The starting design is a 67-residue helical minibinder that lays its first helix across a DUF3168 domain-containing protein.

Target sequence: MEETLFQVLSPLGHPVVWGVFDEEQPYPQISLQQISGPGNHTLTGRGGIETARVQINVDAETYLDARDTAAQIALALEAIRNTGGIVRCYELNRRAAHSAADGDVIRRFSLDFKVRYRA

Starting binder sequence: NQEEENEQALSNFKLALIAIYVGIVVVLRRMRKAGEISAEQEEKLQDDAEAALQKADAAFEEELRQQ

Predicted complex (target, then binder):
């Protein structure tokens, strides 16, 4: 699941990471995090399909760069059809925020996706 | 075995198709920002690219099934 999402987002031409970047990278930056839910693996999905909730964060220097990159991420993920073990991805939420670090204002968009995949 | 090789080839091909689609999406947004196309043109071309991606996926899966 993780490798496929990385491979689908890499062609956008921006740095992509699972978790946090361990070196400084150019903006826009894309980070993914799997969000665990309580007891969400007590039942296998139909035909061995499992579900994950993945948060994708875009950090950029402008609101428009963050918004455009987020929209392109959604288009890329929604194009997945039974690829690399992923059945489908569904956008659950898209929200604007900002991130301030050491006096700098960085614009953030966050997306939540439901990812149906073969475990 | 041949079944695993076919599944890997299908997966690699689909990833390549998605990469091409994403590249088109990126180029179309750049053209929109440069004033070369309208928002309506961008949306239509994105939809056409997605439809072409899905058609190519289906054709490739059918070709692999016949081998």
């Amino acid at each position: 699941m993780e490798e496929t999402l990385f491979q689908v987002l890499s062609p956008l031409g921006h740095p992509v990471v699972w978790g946090v970047f361990d070196e400084e990278q150019p903006y826009p930056q894309i980070s993914l995090q799997q969000i665990s839910g309580p007891g969400n693996h007590t039942l296998t999905g139909r035909g061995g399909i499992e579900t994950a909730r993945v948060q994708i964060n875009v950090d950029a220097e402008t609101y428009l760069d963050a918004r455009d990159t987020a929209a392109q991420i959604a288009l890329a993920l929604e194009a997945i059809r039974n690829t690399g073990g992923i059945v489908r991805c569904y956008e659950l939420n898209r929200r604007a925020a900002h991130s301030a670090a050491d006096g700098d204002v960085i614009r953030r968009f966050s997306l939540d996706f439901k990812v149906r995949y073969r475990a | 075995n041949q079944e695993e090789e076919n599944e890997q080839a299908l997966s690699n091909f689909k990833l390549a198709l998605i990469a091409i689609y994403v590249g088109i999406v990126v180029v179309l947004r750049r053209m929109r920002k440069a004033g070369e196309i309208s928002a309506e043109q961008e949306e239509k071309l994105q939809d056409d690219a997605e439809a072409a991606l899905q058609k190519a996926d289906a054709a490739f899966e059918e070709e692999l099934r016949q081998q």

In the middle of that helix, binder L15, I18, A19, Y21, V22, V25 and V26 cover a largely nonpolar surface that includes target V8, P11, L12, L75, A76, A79 and I80. At one end, binder S11 and K14 hydrogen-bond to the backbone of the target loop running from R81 to G84. At the other, binder R29 forms a salt bridge with target D68, and binder K33 with target D65 and D68.

Each step makes substitutions in the template, the best binder so far, and is judged against it. All structures and outcomes here are predicted by computation, and none has been measured.

The first step pairs V to T at position 26 with R to N at position 29, and the ranking hardly moves. T26 only grazes target L12, against which the valine rested, while N29 trades the salt bridge with target D68 for a hydrogen bond. The substitutions may each be neutral or may offset one another, and the pair is not kept.

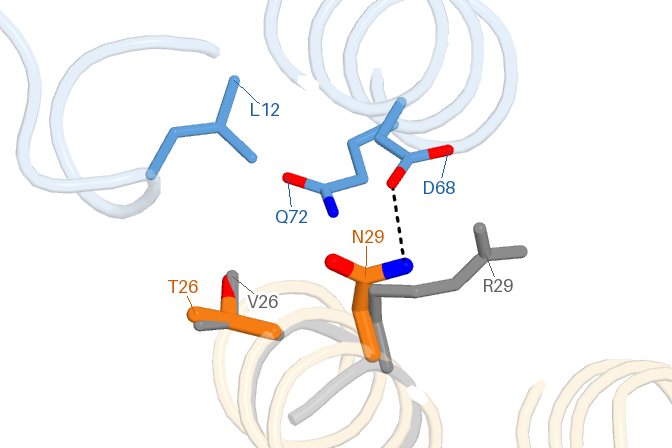
V to T at position 26 and R to N at position 29, with old side chains in gray, new ones in orange and target L12, D68 and Q72 in blue. These views use one predicted model apiece and draw its polar contacts as dashes; the description keeps to bonds found in a majority of the models.

L to H at position 15 brings a large predicted loss. The leucine lies against target Q7 and T83, whereas with histidine the model cannot place the binder reliably. A polar ring probably substitutes poorly for an aliphatic side chain here, and L15 stays.

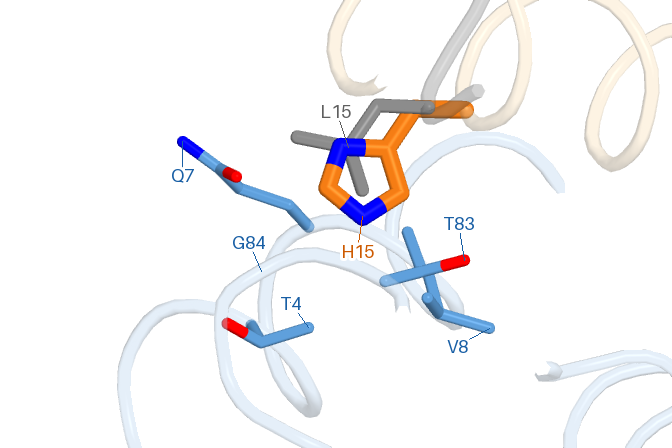
L to H at position 15, beside target T4, Q7, V8, T83 and G84.

With Y to E at position 21, the design ranks far worse. The tyrosine covers target A79, and the glutamate variant has no dependable placement. A likely cause is the exchange of a broad ring for a charge next to a nonpolar surface.

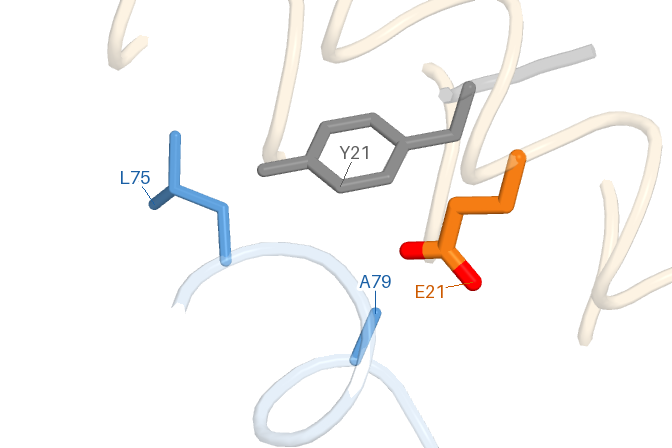
Y to E at position 21, with target L75 and A79.

Q to D at position 54, in the second helix, leaves the ranking about level. The glutamine only brushes target A79 and R81; the aspartate forms a salt bridge with R81, and binder E50 gains one too. Such pairs may earn little when water competes for the charges, and the template keeps Q54.

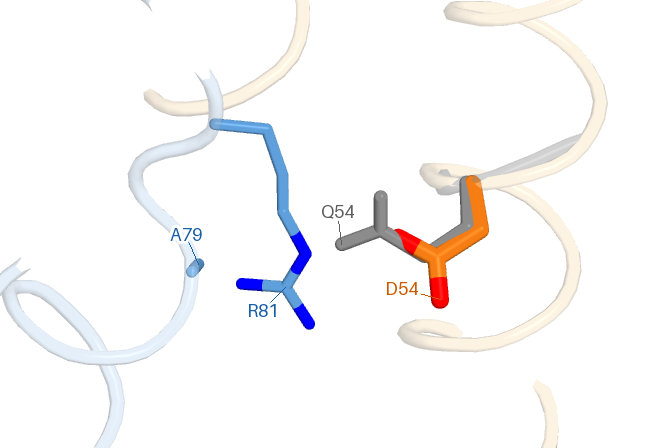
Q to D at position 54, near target A79 and R81.

After V to D at position 22, the design is far less likely to bind, by the model. The valine nestles among target P11, L12 and A76, and no trustworthy complex emerges with aspartate. Burying a carboxylate there would presumably strip it of water without supplying a polar partner.

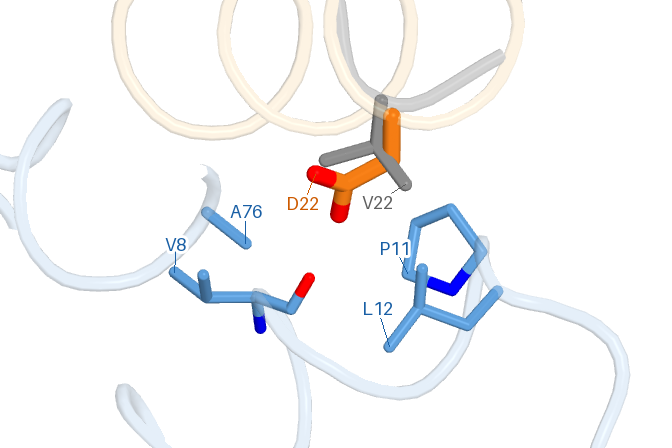
V to D at position 22, overlaid on the template's pose, with target V8, P11, L12 and A76.

R to E at position 29 ranks far worse. The arginine leans on target D68 and pairs with its charge, while the glutamate variant finds no reliable position. Repulsion between the new acid and D68 is the natural inference.

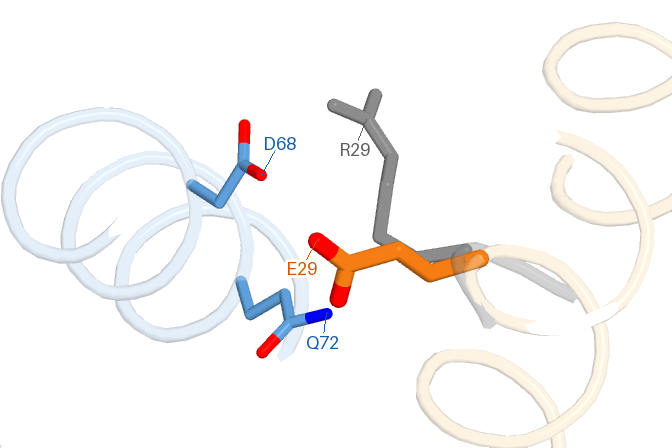
R to E at position 29, overlaid on the template's pose, with target D68 and Q72.

The next step, R to P at position 29, gives a predicted loss. Proline keeps no consistent contact with the target, so the link to target D68 is gone. Lacking a backbone amide hydrogen, it may also disturb the binder's helix.

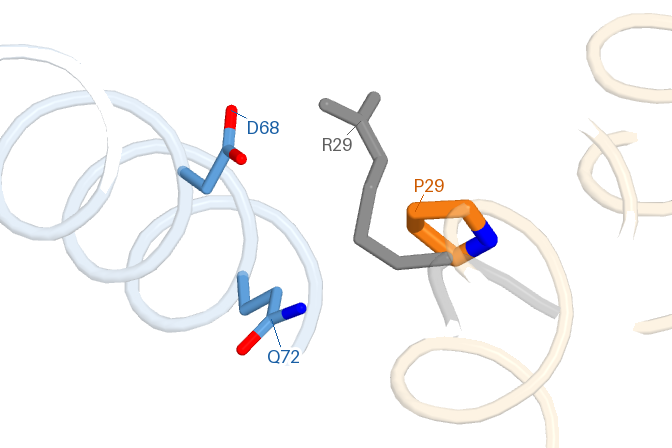
R to P at position 29, with target D68 and Q72.

For V to W at position 22, the predicted loss is large. The valine's fit against target P11, L12 and A76 gives way to an uncertain binding arrangement. Tryptophan is hydrophobic but probably too bulky; taken with the aspartate result, this suggests a site that selects for both small size and nonpolar character. The starting design remains the template.

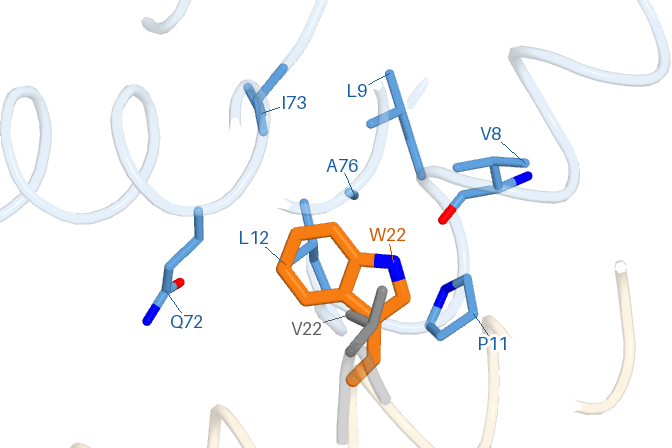
V to W at position 22, overlaid on the template's pose, among target residues including V8, P11, L12 and A76.

K to R at position 14 together with E to I at position 50 produces a large predicted gain. R14 gives up the lysine's hydrogen bond to the backbone of target R81, but keeps the one to N82 and now lies against N82 as well as T83. On the second helix, E50 scarcely reached target R81, whereas I50 settles against target A79. Closer contact with the loop and added nonpolar cover could both help, and this step cannot separate them. Both substitutions enter the template.

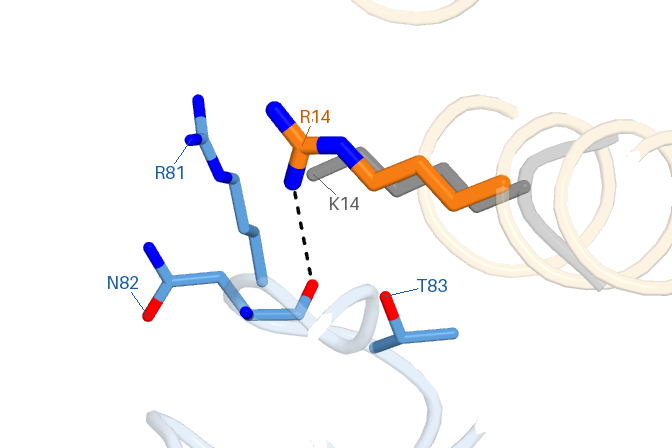
K to R at position 14, with target R81, N82 and T83.

Q to I at position 46 ranks far worse than this new template. Either side chain only skims target L75, so the local contacts do not explain the result. Elsewhere, binder R14 stops resting against target N82 and binder I50 loses target A79, which hints at an indirect effect on the fit.

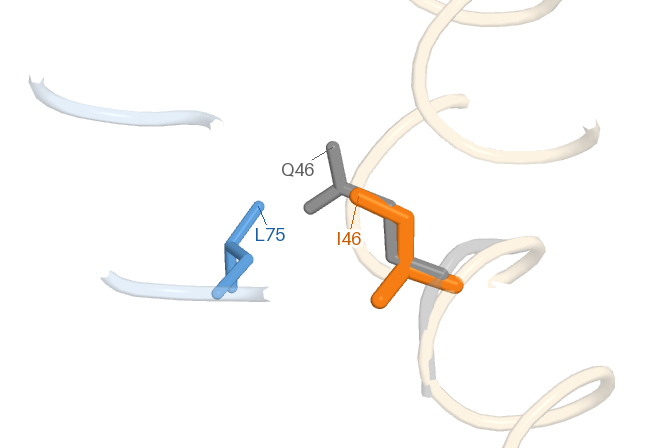
Q to I at position 46, beside target L75.

Combining R to K at position 14 with Q to N at position 46 makes binding less likely, by the model. The lysine recovers its hydrogen bond to the backbone of target R81 but lacks the arginine's close fit against N82. N46, like the glutamine, has only a glancing contact with target L75, and binder R29 no longer presses on target D68. The result is consistent with a preference for R14, although the asparagine may share the blame. Neither substitution is kept.

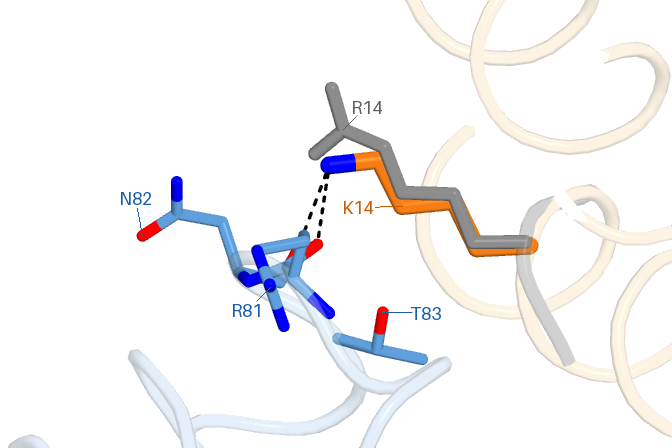
R to K at position 14, with target R81, N82 and T83.

S to L at position 11 and V to L at position 25 together make no appreciable difference to the ranking. L11 exchanges the serine's hydrogen bond to the backbone of target G84 for contact with T83. L25 still meets target L75, and a backbone hydrogen bond to target Q72 replaces the valine's packing there. These trades may roughly balance, and the template is unchanged.

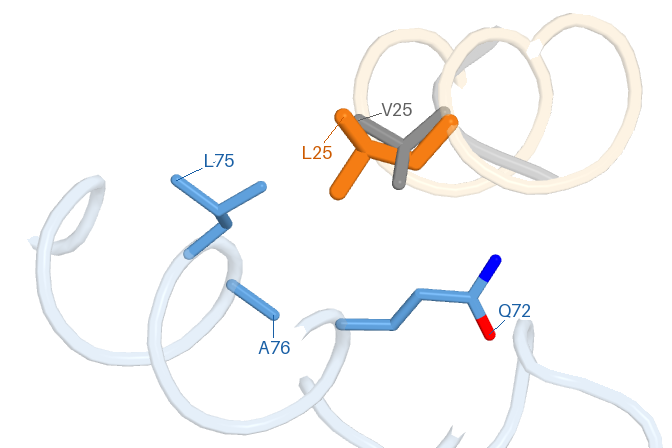
V to L at position 25, with target Q72, L75 and A76.

When V to L at position 25 comes with R to E at position 29, the result is a large predicted loss. The template's residues engage target Q72, L75 and D68, but the variant cannot be docked with confidence. Suspicion falls mainly on the glutamate, which was damaging alone, whereas L25 was tolerated in the preceding pair.

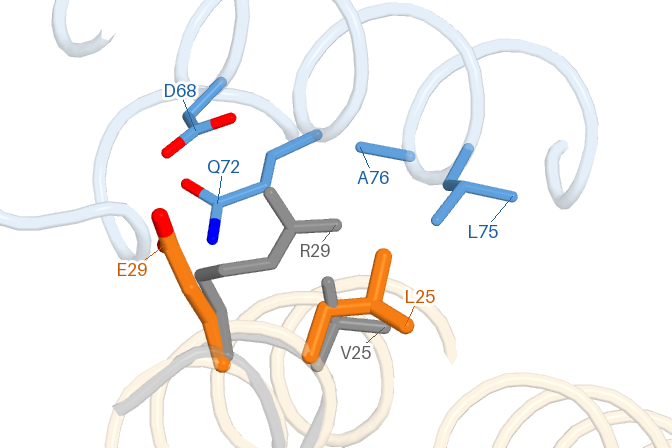
V to L at position 25 and R to E at position 29, overlaid on the template's pose, with target D68, Q72, L75 and A76.

K to R at position 33 ranks better. Both residues form salt bridges with target D65 and D68, and binder R14 loses its packing against target N82, so the contacts offer no obvious explanation. Arginine's broad guanidinium group may meet the acids with better geometry. R33 joins the template.

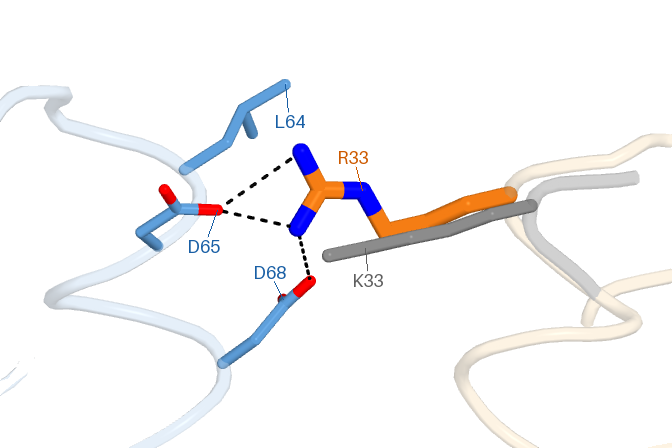
K to R at position 33, with target L64, D65 and D68.

The ranking holds steady with V to I at position 25. Isoleucine sits against target Q72 and L75 just as valine does. Binder R29 is no longer close to the like charge of target R67, but no net benefit appears. The site seems to accept a slightly larger aliphatic group without rewarding it, and V25 stays.

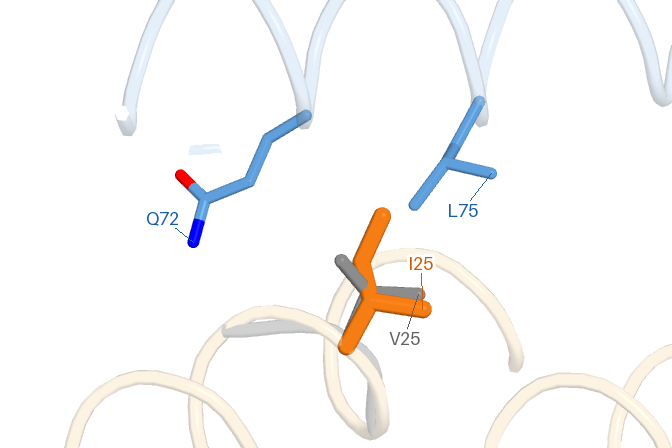
V to I at position 25, with target Q72 and L75.

V to T at position 26, now made alone, gives a predicted loss. Threonine makes only light contact with target L12 and Q72, where valine rested on L12, and binder V22 loses its contact with target A76. The two side chains are similar in shape, so replacing a methyl with a hydroxyl probably loosens this nonpolar patch.

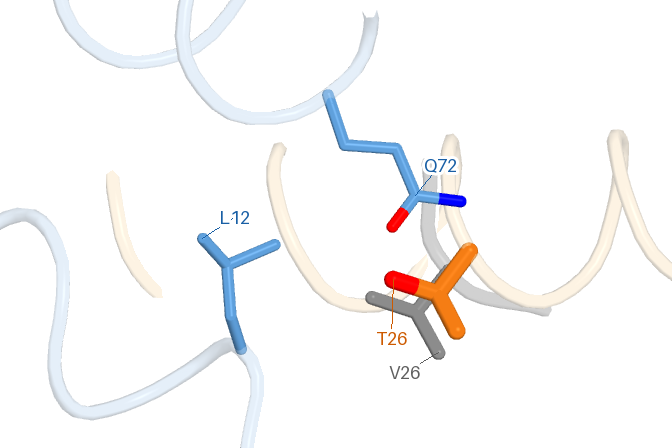
V to T at position 26, with target L12 and Q72.

R to N at position 29, also made alone, leaves the design more likely to bind, by the model. The arginine paired with target D68 but lay near the positive target R67. Neutral N29 stays against D68 and hydrogen-bonds to both D68 and Q72. Binder R32 takes up a salt bridge with D68, though it now approaches R67 itself, and binder R33 gains contact with target L64.

N29 is carried forward. Its benefit may have been masked by T26 in the first step, although the template has also changed since then.

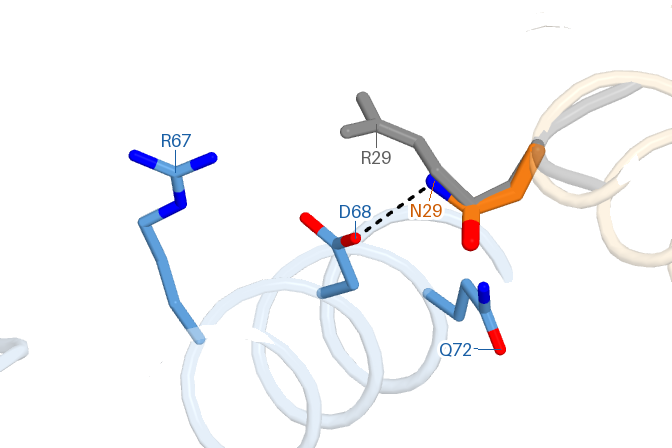
R to N at position 29, with target R67, D68 and Q72.

A large predicted loss follows R to Q at position 14. Glutamine keeps contact with target T83 and hydrogen-bonds to it and to the backbone of R81, but the bond to the N82 backbone disappears and the binder shifts. Both lysine and arginine make that bond, which suggests that their reach or positive charge matters at this loop. R14 is retained.

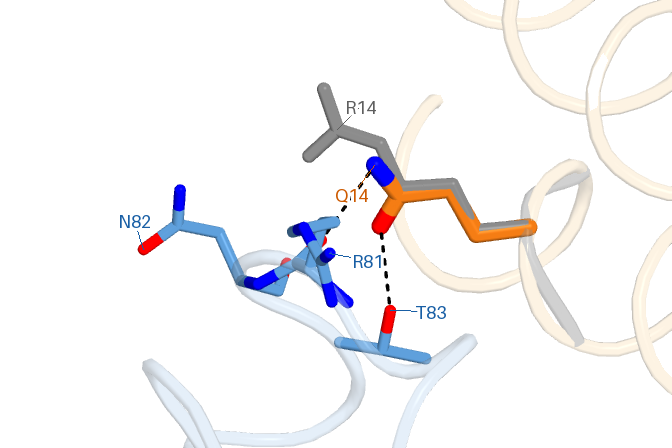
R to Q at position 14, with target R81, N82 and T83.

A to G at position 19 ranks about the same as the template. The alanine's methyl group touches target P11, which glycine hardly reaches. That contact appears to contribute little, and A19 stays.

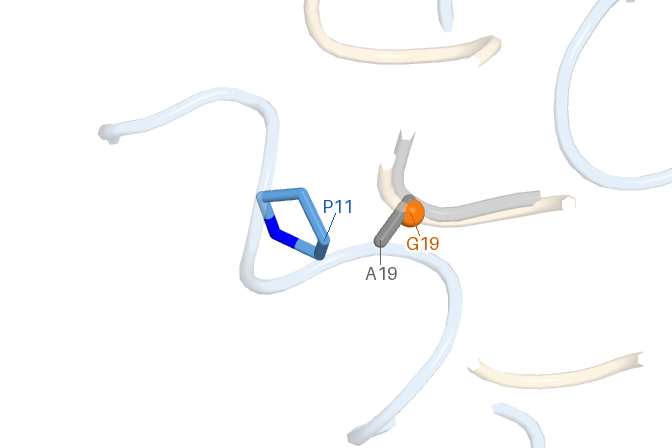
A to G at position 19, beside target P11.

The best design overall carries K to R at position 14, R to N at position 29, K to R at position 33 and E to I at position 50. It ranks far better than the start, and its interface is predicted with confidence.

Final binder sequence: NQEEENEQALSNFRLALIAIYVGIVVVLNRMRRAGEISAEQEEKLQDDAIAALQKADAAFEEELRQQ

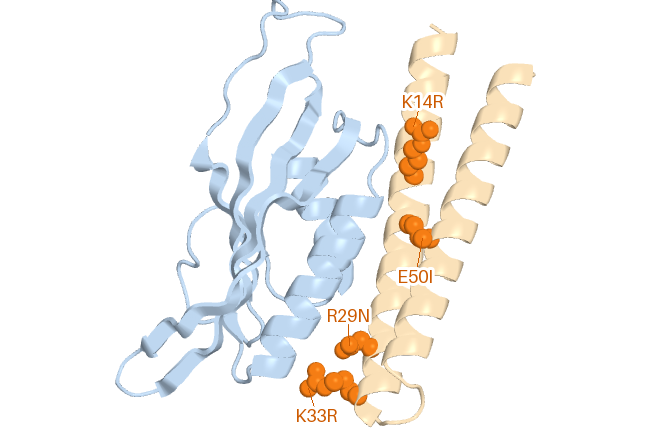
The final complex, with the target in pale blue, the binder in pale orange and the side chains that differ from the start as orange spheres.

Against this target, the predictions favor a helix with a nonpolar center and polar contacts at both ends. Binder L15, I18, Y21, V22, V25 and V26 carry the center. Position 22, facing target P11, L12 and A76, does best with a compact hydrophobic side chain, while position 25 appears to tolerate larger aliphatic residues and position 19 accepts glycine. The choices to avoid are histidine at 15, acids at 21 or 22, tryptophan at 22 and threonine at 26.

At the target loop, the model prefers a long, basic residue at binder position 14 that reaches the backbone of target N82. Arginine there ranks best in combination with a nonpolar I50 over target A79. Nearby, binder Q46, which lies against target L75 in the final complex, is best left as glutamine.

At the acidic patch of target D65 and D68, the favored arrangement is arginine at binder position 33, supported by R32, with a neutral, hydrogen-bonding asparagine at position 29. Proline at 29 is predicted to weaken binding, and glutamate to weaken it far more.